A leucine on a loop of the target, directly after a glycine and a proline, offered the starting antibody a hydrophobic knob around which several heavy-chain residues gathered. The target was a RelE/StbE family mRNA interferase toxin from a type II toxin-antitoxin system of the Terrabacteria group, and the binder was an antibody Fv.

Target sequence: MPSYRSFVFTDTFLDSYTSRDFSAADRARFKRALRLLDEDERHPSLRLHQLQGPLAGVWSVSASDVLRITFERLDGGRKLLGVCSRHYDR

Starting Fv: VH: QVQLVESGGGVVQPGRSLRLSCAASGFRLKFNFIHWVRQTTGKGLEWVAIITLVTERKYYADSVKGRLTISRDNSKNTLYLQMNSLRVEDTALYYCARIIEGEDYDELAFDIWGQGTMVTVSS VL: DIQMTQSPSTLSASVGDRVTITCRASQSIGSSLAWYQQKPGKAPNLLIYKASTLQSGVPSRFSGSGSGTEFTLTISSLQPDDFATYYCQQSGGPYTFGQGTRVEIK

Predicted structure:
């Protein structure tokens, strides 16, 4: 089982994860992305990158084509989890 | 239904202070990056400030560092800009704006803007 | 900071004209460019992001092109609603905007 010891969970992250904006299937996708991020952040399906502009210190991974998890890096390789979000398609 | 409404502008003398508010409705500030952007006739549109969602790290344009402070109250769904030591060149229409994230990687563009609140600094 | 320079500053045109506005970045920004339309007394309205992606609800007569340092907004057949000021904005670093291009009736 993944240890998740590299993650620091936040109230904001948990509130976004449990919000009514997401279905059970969406939450399963977020969980899969967190497992991969804990195991190997370079996994190609995560599409790991920094945000651009003034927020270059914020990192993002994909849980699906439209689902994202953001985080910031802490000392010691830990990841401070930010927000689960959905991007609107065109 | 999704809306940003700025307030708190006015006419003040140089060296004085103002506090701007940006009230969000139809979505939660807790989960969204909202920036301050200002517009003057001389310099046009200028990005001003952002605060991060969790760590509340604050980033500013060089022109306003040390004088303006961004903050947020998630319980009131409101973003603030505290403006101190105001100068004539701070005269502008101040907007708050929500950034759209790019589908692949980036915060690219502002898709929701408020109406703006006017700040005039003159003697 | 990355400087954005638009040309022309003012453009006179008639309904039906093809209008081209250019935006130049002082260093490469890839495709991290947006275009806005602004009318007097209103907030900017997003037209295009990622250099060429049309925002939802924007008429198809608007198009964007370019990458790196040179970018173009094109209005294929100018309509009365299109008389406005247009701004480019880069997102490759801390956001900066072009100085604007005012499109006015000839």
């Amino acid at each position: 089982m993944p240890s998740y010891r590299s993650f620091v969970f936040t109230d904001t992250f948990l509130d976004s994860y449990t919000s009514r904006d997401f279905s059970a299937a969406d939450r399963a996708r977020f969980k899969r992305a967190l497992r991969l991020l804990d195991e190997d952040e370079r996994h190609p399906s995560l599409r790991l990158h920094q945000l651009q502009g003034p927020l270059a210190g914020v990192w993002s991974v994909s849980a699906s084509d439209v689902l994202r998890i953001t985080f910031e890096r802490l000392d010691g390789g830990r990841k401070l989890l930010g927000v689960c979000s959905r991007h609107y398609d065109r | 239904q999704v809306q940003l409404v700025e307030s708190g502008g006015g006419v003040v003398q140089p060296g004085r202070s103002l506090r701007l508010s940006c009230a969000a409705s139809g979505f939660r500030l807790k989960f969204n990056f909202i920036h301050w952007v200002r517009q003057t006739t001389g310099k046009g549109l200028e990005w001003v400030a952002i605060i991060t969602l969790v760590t509340e790290r604050k980033y500013y344009a060089d022109s306003v560092k040390g004088r303006l402070t961004i903050s947020r109250d998630n319980s009131k769904n409101t973003l603030y800009l505290q403006m101190n030591s105001l100068r004539v060149e701070d005269t502008a229409l101040y907007y708050c704006a929500r950034i759209i994230e790019g589908e692949d990687y980036d915060e690219l563009a502002f898709d929701i803007w408020g109406q703006g609140t006017m700040v005039t600094v003159s003697s | 900071d990355i400087q954005m320079t638009q040309s022309p500053s003012t453009l006179s045109a008639s309904v039906g004209d093809r209008v081209t506005i250019t935006c130049r970045a002082s260093q490469s920004i890839g495709s991290s460019l947006a275009w806005y339309q602004q009318k007097p007394g209103k907030a900017p309205n997003l037209l295009i992001y990622k250099a060429s992606t049309l925002q939802s609800g924007v008429p198809s007569r608007f198009s964007g092109s370019g990458s790196g340092t040179e970018f173009t907004l094109t209005i294929s057949s100018l309509q009365p609603d299109d008389f406005a000021t247009y701004y480019c904005q880069q997102s490759g670093g801390p956001y900066t905007f072009g100085q604007g291009t005012r499109v006015e009736i000839k």

All structures and mutation effects described here were computed from models of the interface, not measured. Numbering is sequential along each chain. Antibody residues are marked heavy or light, and all others belong to the target. Each round mutated the parent sequence, meaning the best design up to that point.

## Round 1

Heavy F31K, heavy R57L, heavy I100G and light S91N were together predicted to be deleterious. In the parent sequence, heavy F31 lay against target T12, D15, S16 and V83, heavy R57 formed a salt bridge with E72, and light S91 shared a backbone hydrogen bond with G53. Heavy I100 had no consistent partner. The variant could not be placed reliably on the target, so no single cause emerged, and it was discarded.

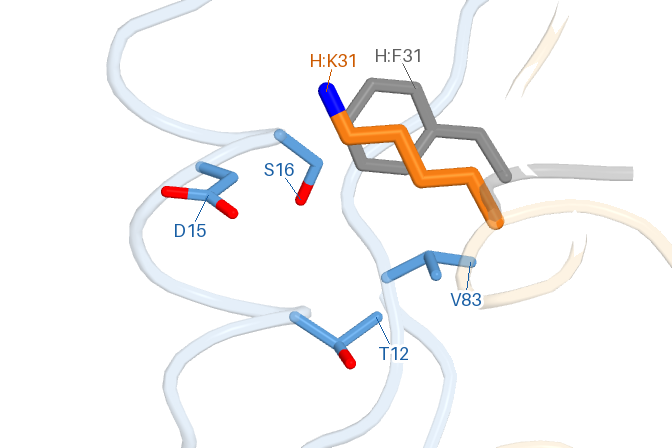
Heavy F31K beside target T12, D15, S16 and V83, with the old side chain gray, the new one orange and target residues blue. Each close-up shows one of several predicted models, with close polar atoms joined by dashes; the description keeps to bonds found in a majority of the models.

## Round 2

The pair heavy T52R and light G92K was predicted to be beneficial. Heavy T52, in CDR-H2, had only grazed L55 and E72. The longer arginine formed a salt bridge with E72, hydrogen-bonded to the A56 backbone and rested against V58, plausibly exploiting both its charge and its reach. Light K92 gained a backbone hydrogen bond with G53. Both mutations were carried forward.

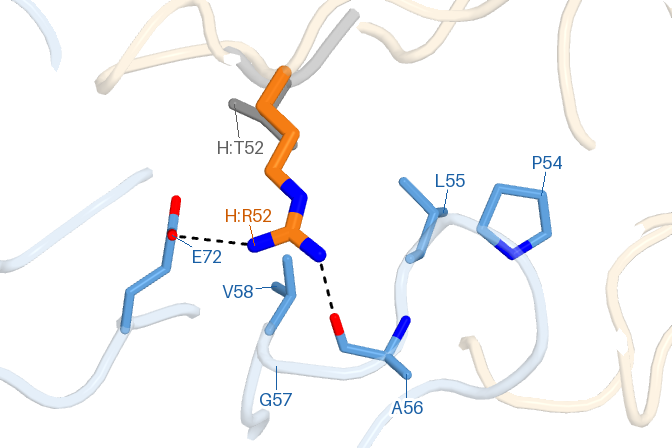
Heavy T52R with target L55, A56, V58 and E72.

## Round 3

Heavy V54F with heavy D104H was predicted to be deleterious, and neither was kept. Heavy V54 had nestled among T10, T12, L80 and G82, while the backbone of heavy D104 bonded to H49. No dependable pose resulted. Phenylalanine may have been too large for the valine's niche, but it was not tested alone.

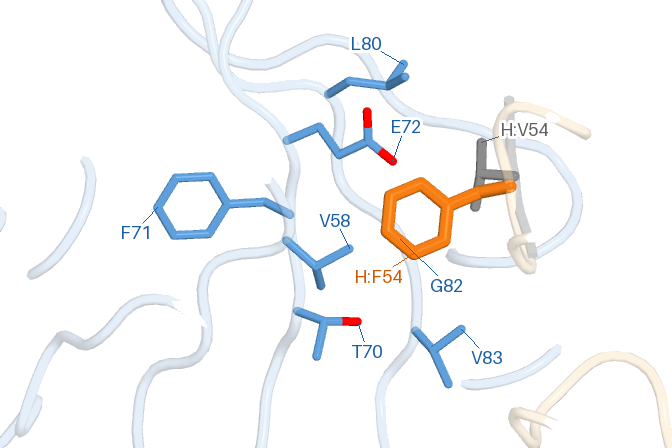
Heavy V54F among target V58, T70, E72, L80 and G82.

## Round 4

For heavy R57P and heavy I99M, the prediction was deleterious, leaving the parent sequence unchanged. The original residues only brushed E72 and L55, respectively, and the variant's placement was uncertain, so the contacts did not explain the result.

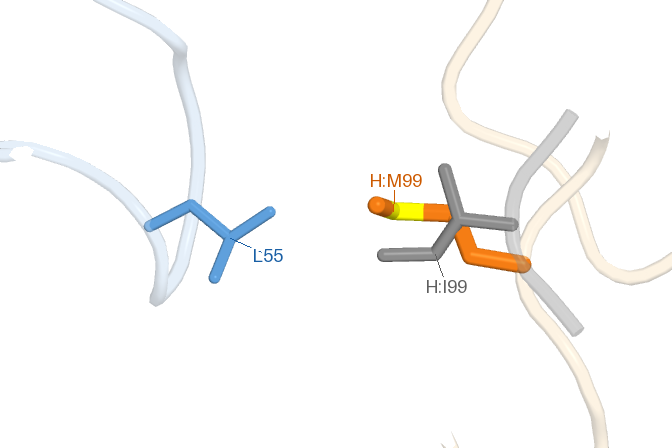
Heavy I99M next to target L55.

## Round 5

Combining heavy F31P and heavy R57D was predicted to be strongly deleterious, and the pair was dropped. Proline removed the CDR-H1 ring that covered V83 and the helical residues T12, D15 and S16, while aspartate put a negative charge at a position near E72. Either could have hurt, though without a trustworthy pose both explanations remained inferences.

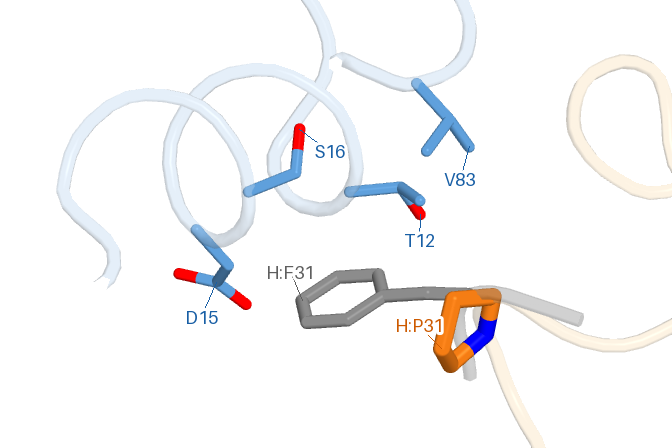
Heavy F31P with target T12, D15, S16 and V83.

## Round 6

Heavy K30G, heavy Y59F and heavy Y105N were predicted to be neutral as a set and were not adopted. Heavy G30 gave up the salt bridge with D15, heavy N105 lost the tyrosine's packing against L51 and R68, and heavy F59 stayed at the fringe of P54. Elsewhere, heavy F33 reached V58 and heavy E101 bonded to H49. The lost contacts were apparently either dispensable or offset.

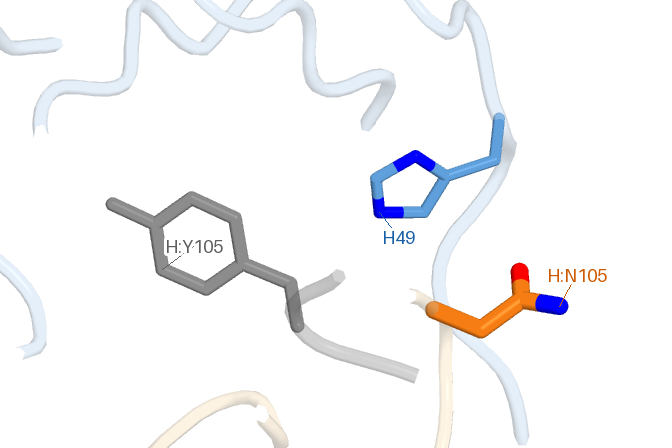
Heavy Y105N near target H49, with the old binder overlaid on the new pose.

## Round 7

A strongly deleterious effect was predicted for heavy E101D, heavy G102D and light Y95V, which were rejected. Heavy E101, in CDR-H3, had held H87 through packing and a backbone hydrogen bond, with heavy G102 alongside, and light Y95 had leaned on P54. The variant had no reliable pose. Shorter side chains or the loss of glycine's flexibility may have disturbed these contacts.

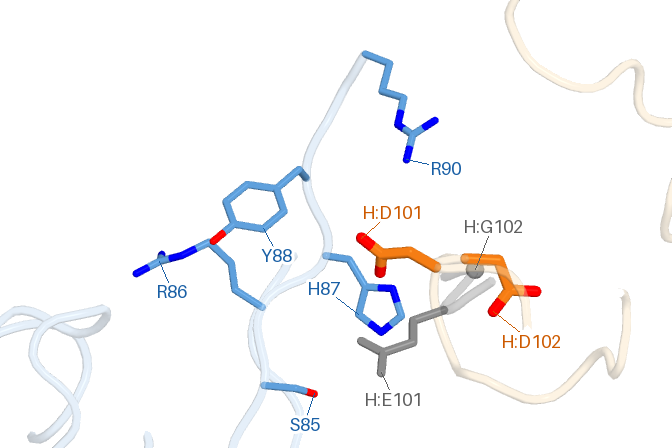
Heavy E101D and heavy G102D with target S85, R86, H87, Y88 and R90.

## Round 8

Heavy F33K plus heavy E101Y was predicted to be strongly deleterious, so the parent sequence stood. Heavy F33 had packed against L55 and heavy E101 against H87, but their replacements could not be positioned with confidence. A charged lysine is a poor partner for leucine, and tyrosine may have been too bulky, although the two effects could not be separated.

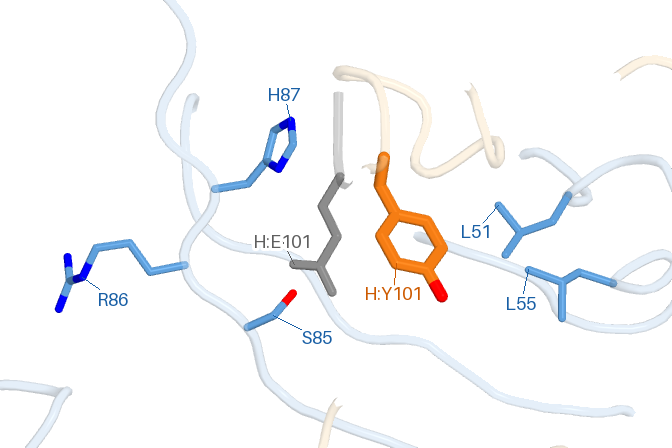
Heavy E101Y with target L51, L55 and H87, the variant overlaid on the earlier design's pose.

## Round 9

Heavy E101L and heavy E103R gave a neutral prediction and were not retained. The leucine preserved the backbone bond to H87 and packed against L51. The arginine relieved a like-charge encounter with D89, only to lie against the positively charged R47 and R68. Some packing on V83, L55 and R68 disappeared elsewhere, so gains and losses may have cancelled.

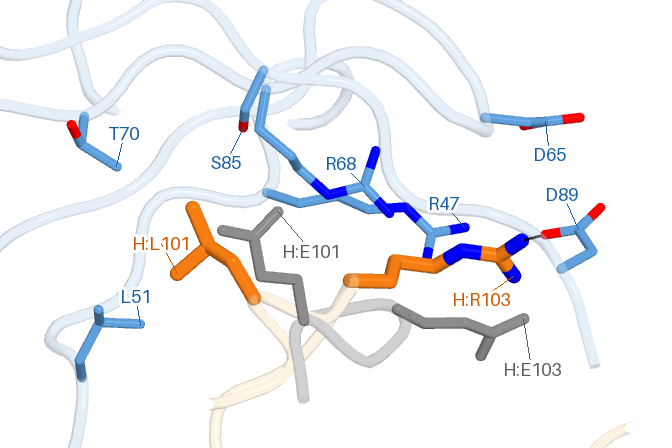
Heavy E103R and heavy E101L with target R47, L51, D65, R68 and D89.

## Round 10

Heavy I100F, heavy E103R, heavy L108E and light P94Y were jointly predicted to be beneficial. Heavy E108 exchanged contact with L55 for packing against L51 and Q52 and a hydrogen bond to the Q52 backbone. Light Y94 settled against P54, a favorable pairing of aromatic ring and proline. Heavy R103 met R47 and bonded through its backbone to H49, while heavy F100 just reached Y88. All four entered the parent sequence, with no individual contribution isolated.

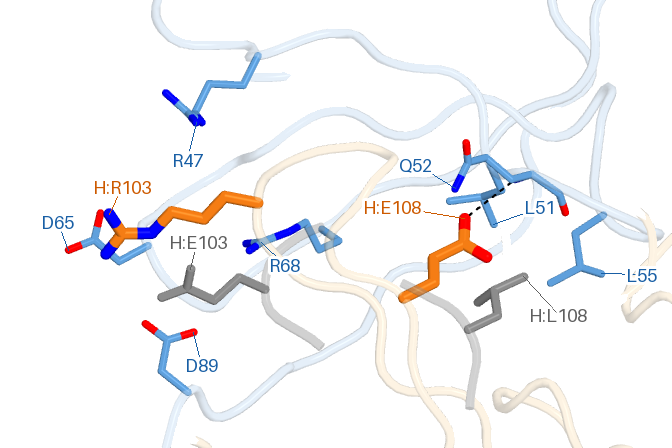
Heavy E103R and heavy L108E with target R47, L51, Q52, L55 and D89.

## Round 11

Heavy V54P with heavy E101L was predicted to be beneficial, and both were kept. The compact proline retained T10 and G82, let go of T12 and added E72, L80 and L81. Heavy L101 surrendered the glutamate's hydrogen bonds to H49 and S60, but packed against L51 and H87 while its backbone bonded to R68 and H87. This leucine had been part of a neutral pair in round 9, so the gain may have depended on the proline or the altered surroundings.

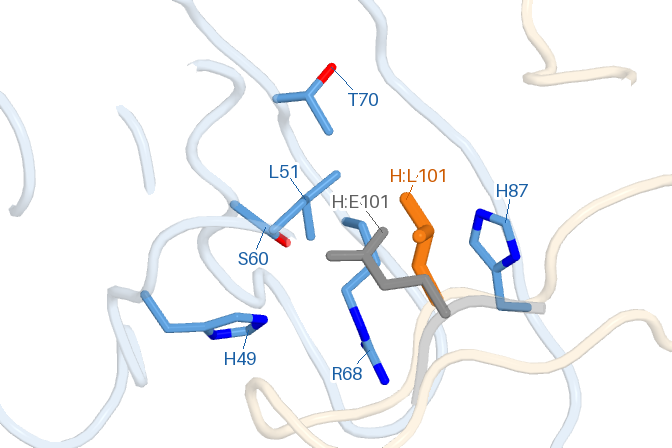
Heavy E101L among target H49, L51, S60, R68 and H87.

## Round 12

The prediction for heavy R103H, heavy D104G and light Y49K was beneficial, and all three were carried forward. Heavy H103 traded the arginine's salt bridges with D65 and D89 for hydrogen bonds to R47, S62 and the D65 backbone, and its own backbone bonded to H49. A smaller, mostly uncharged ring may have better suited a spot flanked by R47 and R68. Heavy G104 lost a salt bridge with R47, and light K49, in the framework, only skimmed D89.

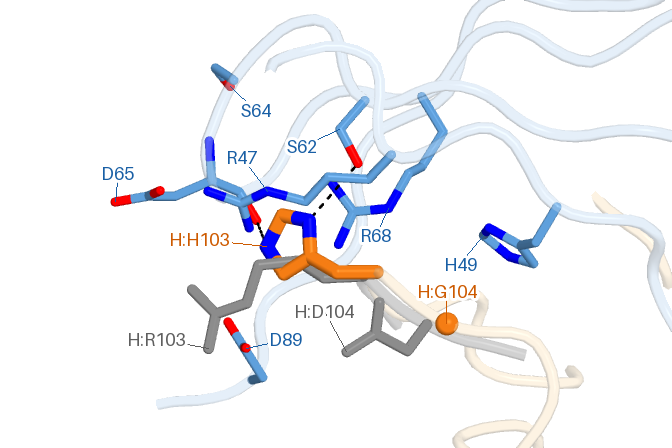
Heavy R103H and heavy D104G with target R47, H49, S62, D65 and R68.

## Round 13

Heavy L53P and heavy L101I were predicted to be beneficial and joined the parent sequence. Heavy P53 touched V83 as leucine had, perhaps while stiffening CDR-H2. Heavy I101 kept its predecessor's contacts and added packing against R68, suggesting that its branching fitted the site. Nearby, heavy F31 regained T12 and heavy F33 reached T70.

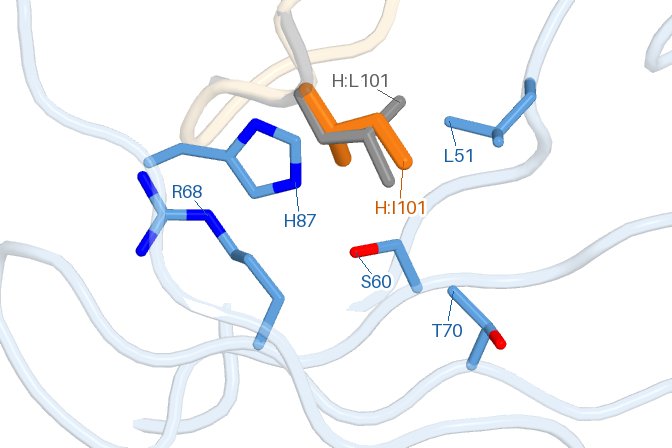
Heavy L101I among target L51, S60, R68, T70 and H87.

## Round 14

Together, heavy T55Q and heavy G102D were predicted to be strongly deleterious and were discarded. Heavy Q55 gained packing against L80. Heavy D102 formed a salt bridge with R68 but sat near the like-charged D89, and backbone bonds from heavy positions 101 and 102 to R68 vanished, as did the bond from heavy R98 to the R86 backbone. The new salt bridge probably could not repay that disruption.

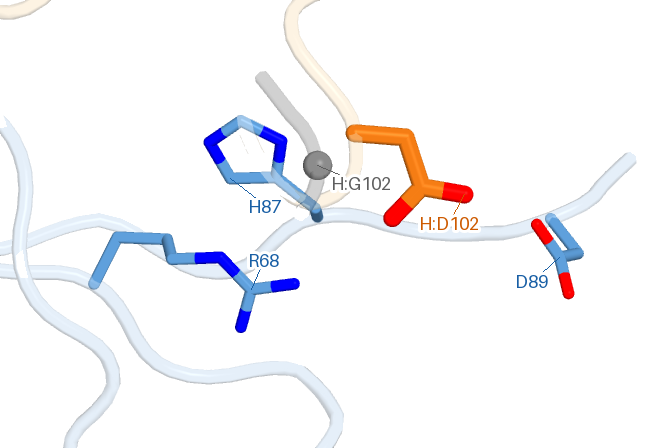
Heavy G102D with target R68, H87 and D89.

## Round 15

Heavy F33H alongside heavy G104R was predicted to be neutral, so the parent sequence remained. Histidine kept the contact with L55 but lost V58 and T70, and arginine lost the glycine's backbone bond to H49. Light K92 recovered its backbone bond with G53, which may have compensated.

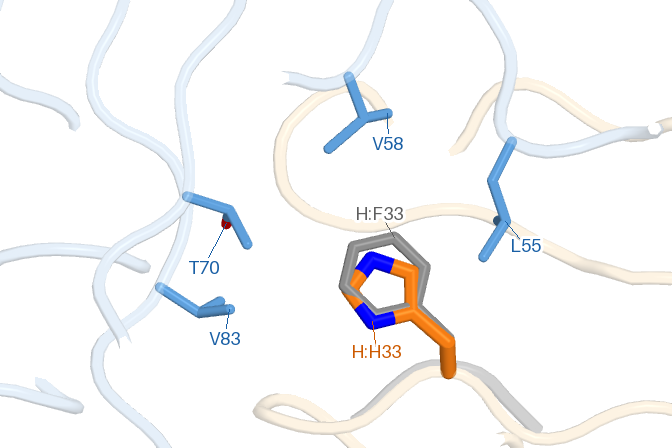
Heavy F33H with target L55, V58, T70 and V83.

## What the target favored

The best design came from round 13 and accumulated the mutations of rounds 2, 10, 11, 12 and 13. It was predicted to be far better than the start, with a confidently modelled interface.

Final Fv: VH: QVQLVESGGGVVQPGRSLRLSCAASGFRLKFNFIHWVRQTTGKGLEWVAIIRPPTERKYYADSVKGRLTISRDNSKNTLYLQMNSLRVEDTALYYCARIFIGHGYDEEAFDIWGQGTMVTVSS VL: DIQMTQSPSTLSASVGDRVTITCRASQSIGSSLAWYQQKPGKAPNLLIKKASTLQSGVPSRFSGSGSGTEFTLTISSLQPDDFATYYCQQSKGYYTFGQGTRVEIK

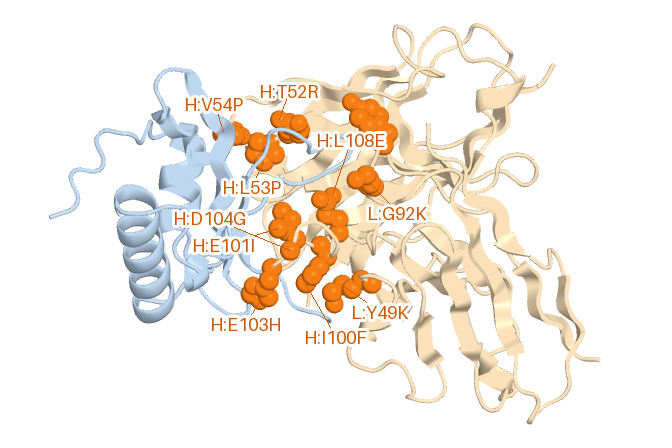
The final complex, with the target pale blue, the binder pale orange and side chains that differ from the start as orange spheres.

Around the target loop from L51 to A56, the predictions favored aromatic rings at light 94 and light 95 against P54 and at heavy 33 against L55, with a glutamate at heavy 108 bonding to the Q52 backbone. An arginine at heavy 52 linked this loop to E72. On the neighboring surface, they favored phenylalanine at heavy 31 against the helix, and compact prolines at heavy 53 and heavy 54 against V83, L80 and G82.

In CDR-H3, the preferred arrangement was a branched hydrophobic residue at heavy 101 between L51, R68 and H87, glycine at heavy 102, and a hydrogen-bonding histidine at heavy 103. Backbone hydrogen bonds along this stretch appeared to matter more than salt bridges.

The clearest thing to avoid was aspartate at heavy 102, present in two strongly deleterious variants. The predictions also cautioned against large aromatics at heavy 54 or heavy 101, lysine at heavy 33, and replacing heavy F31, heavy R57 or light Y95. Because every round combined mutations, each of these preferences remained an inference from groups of changes.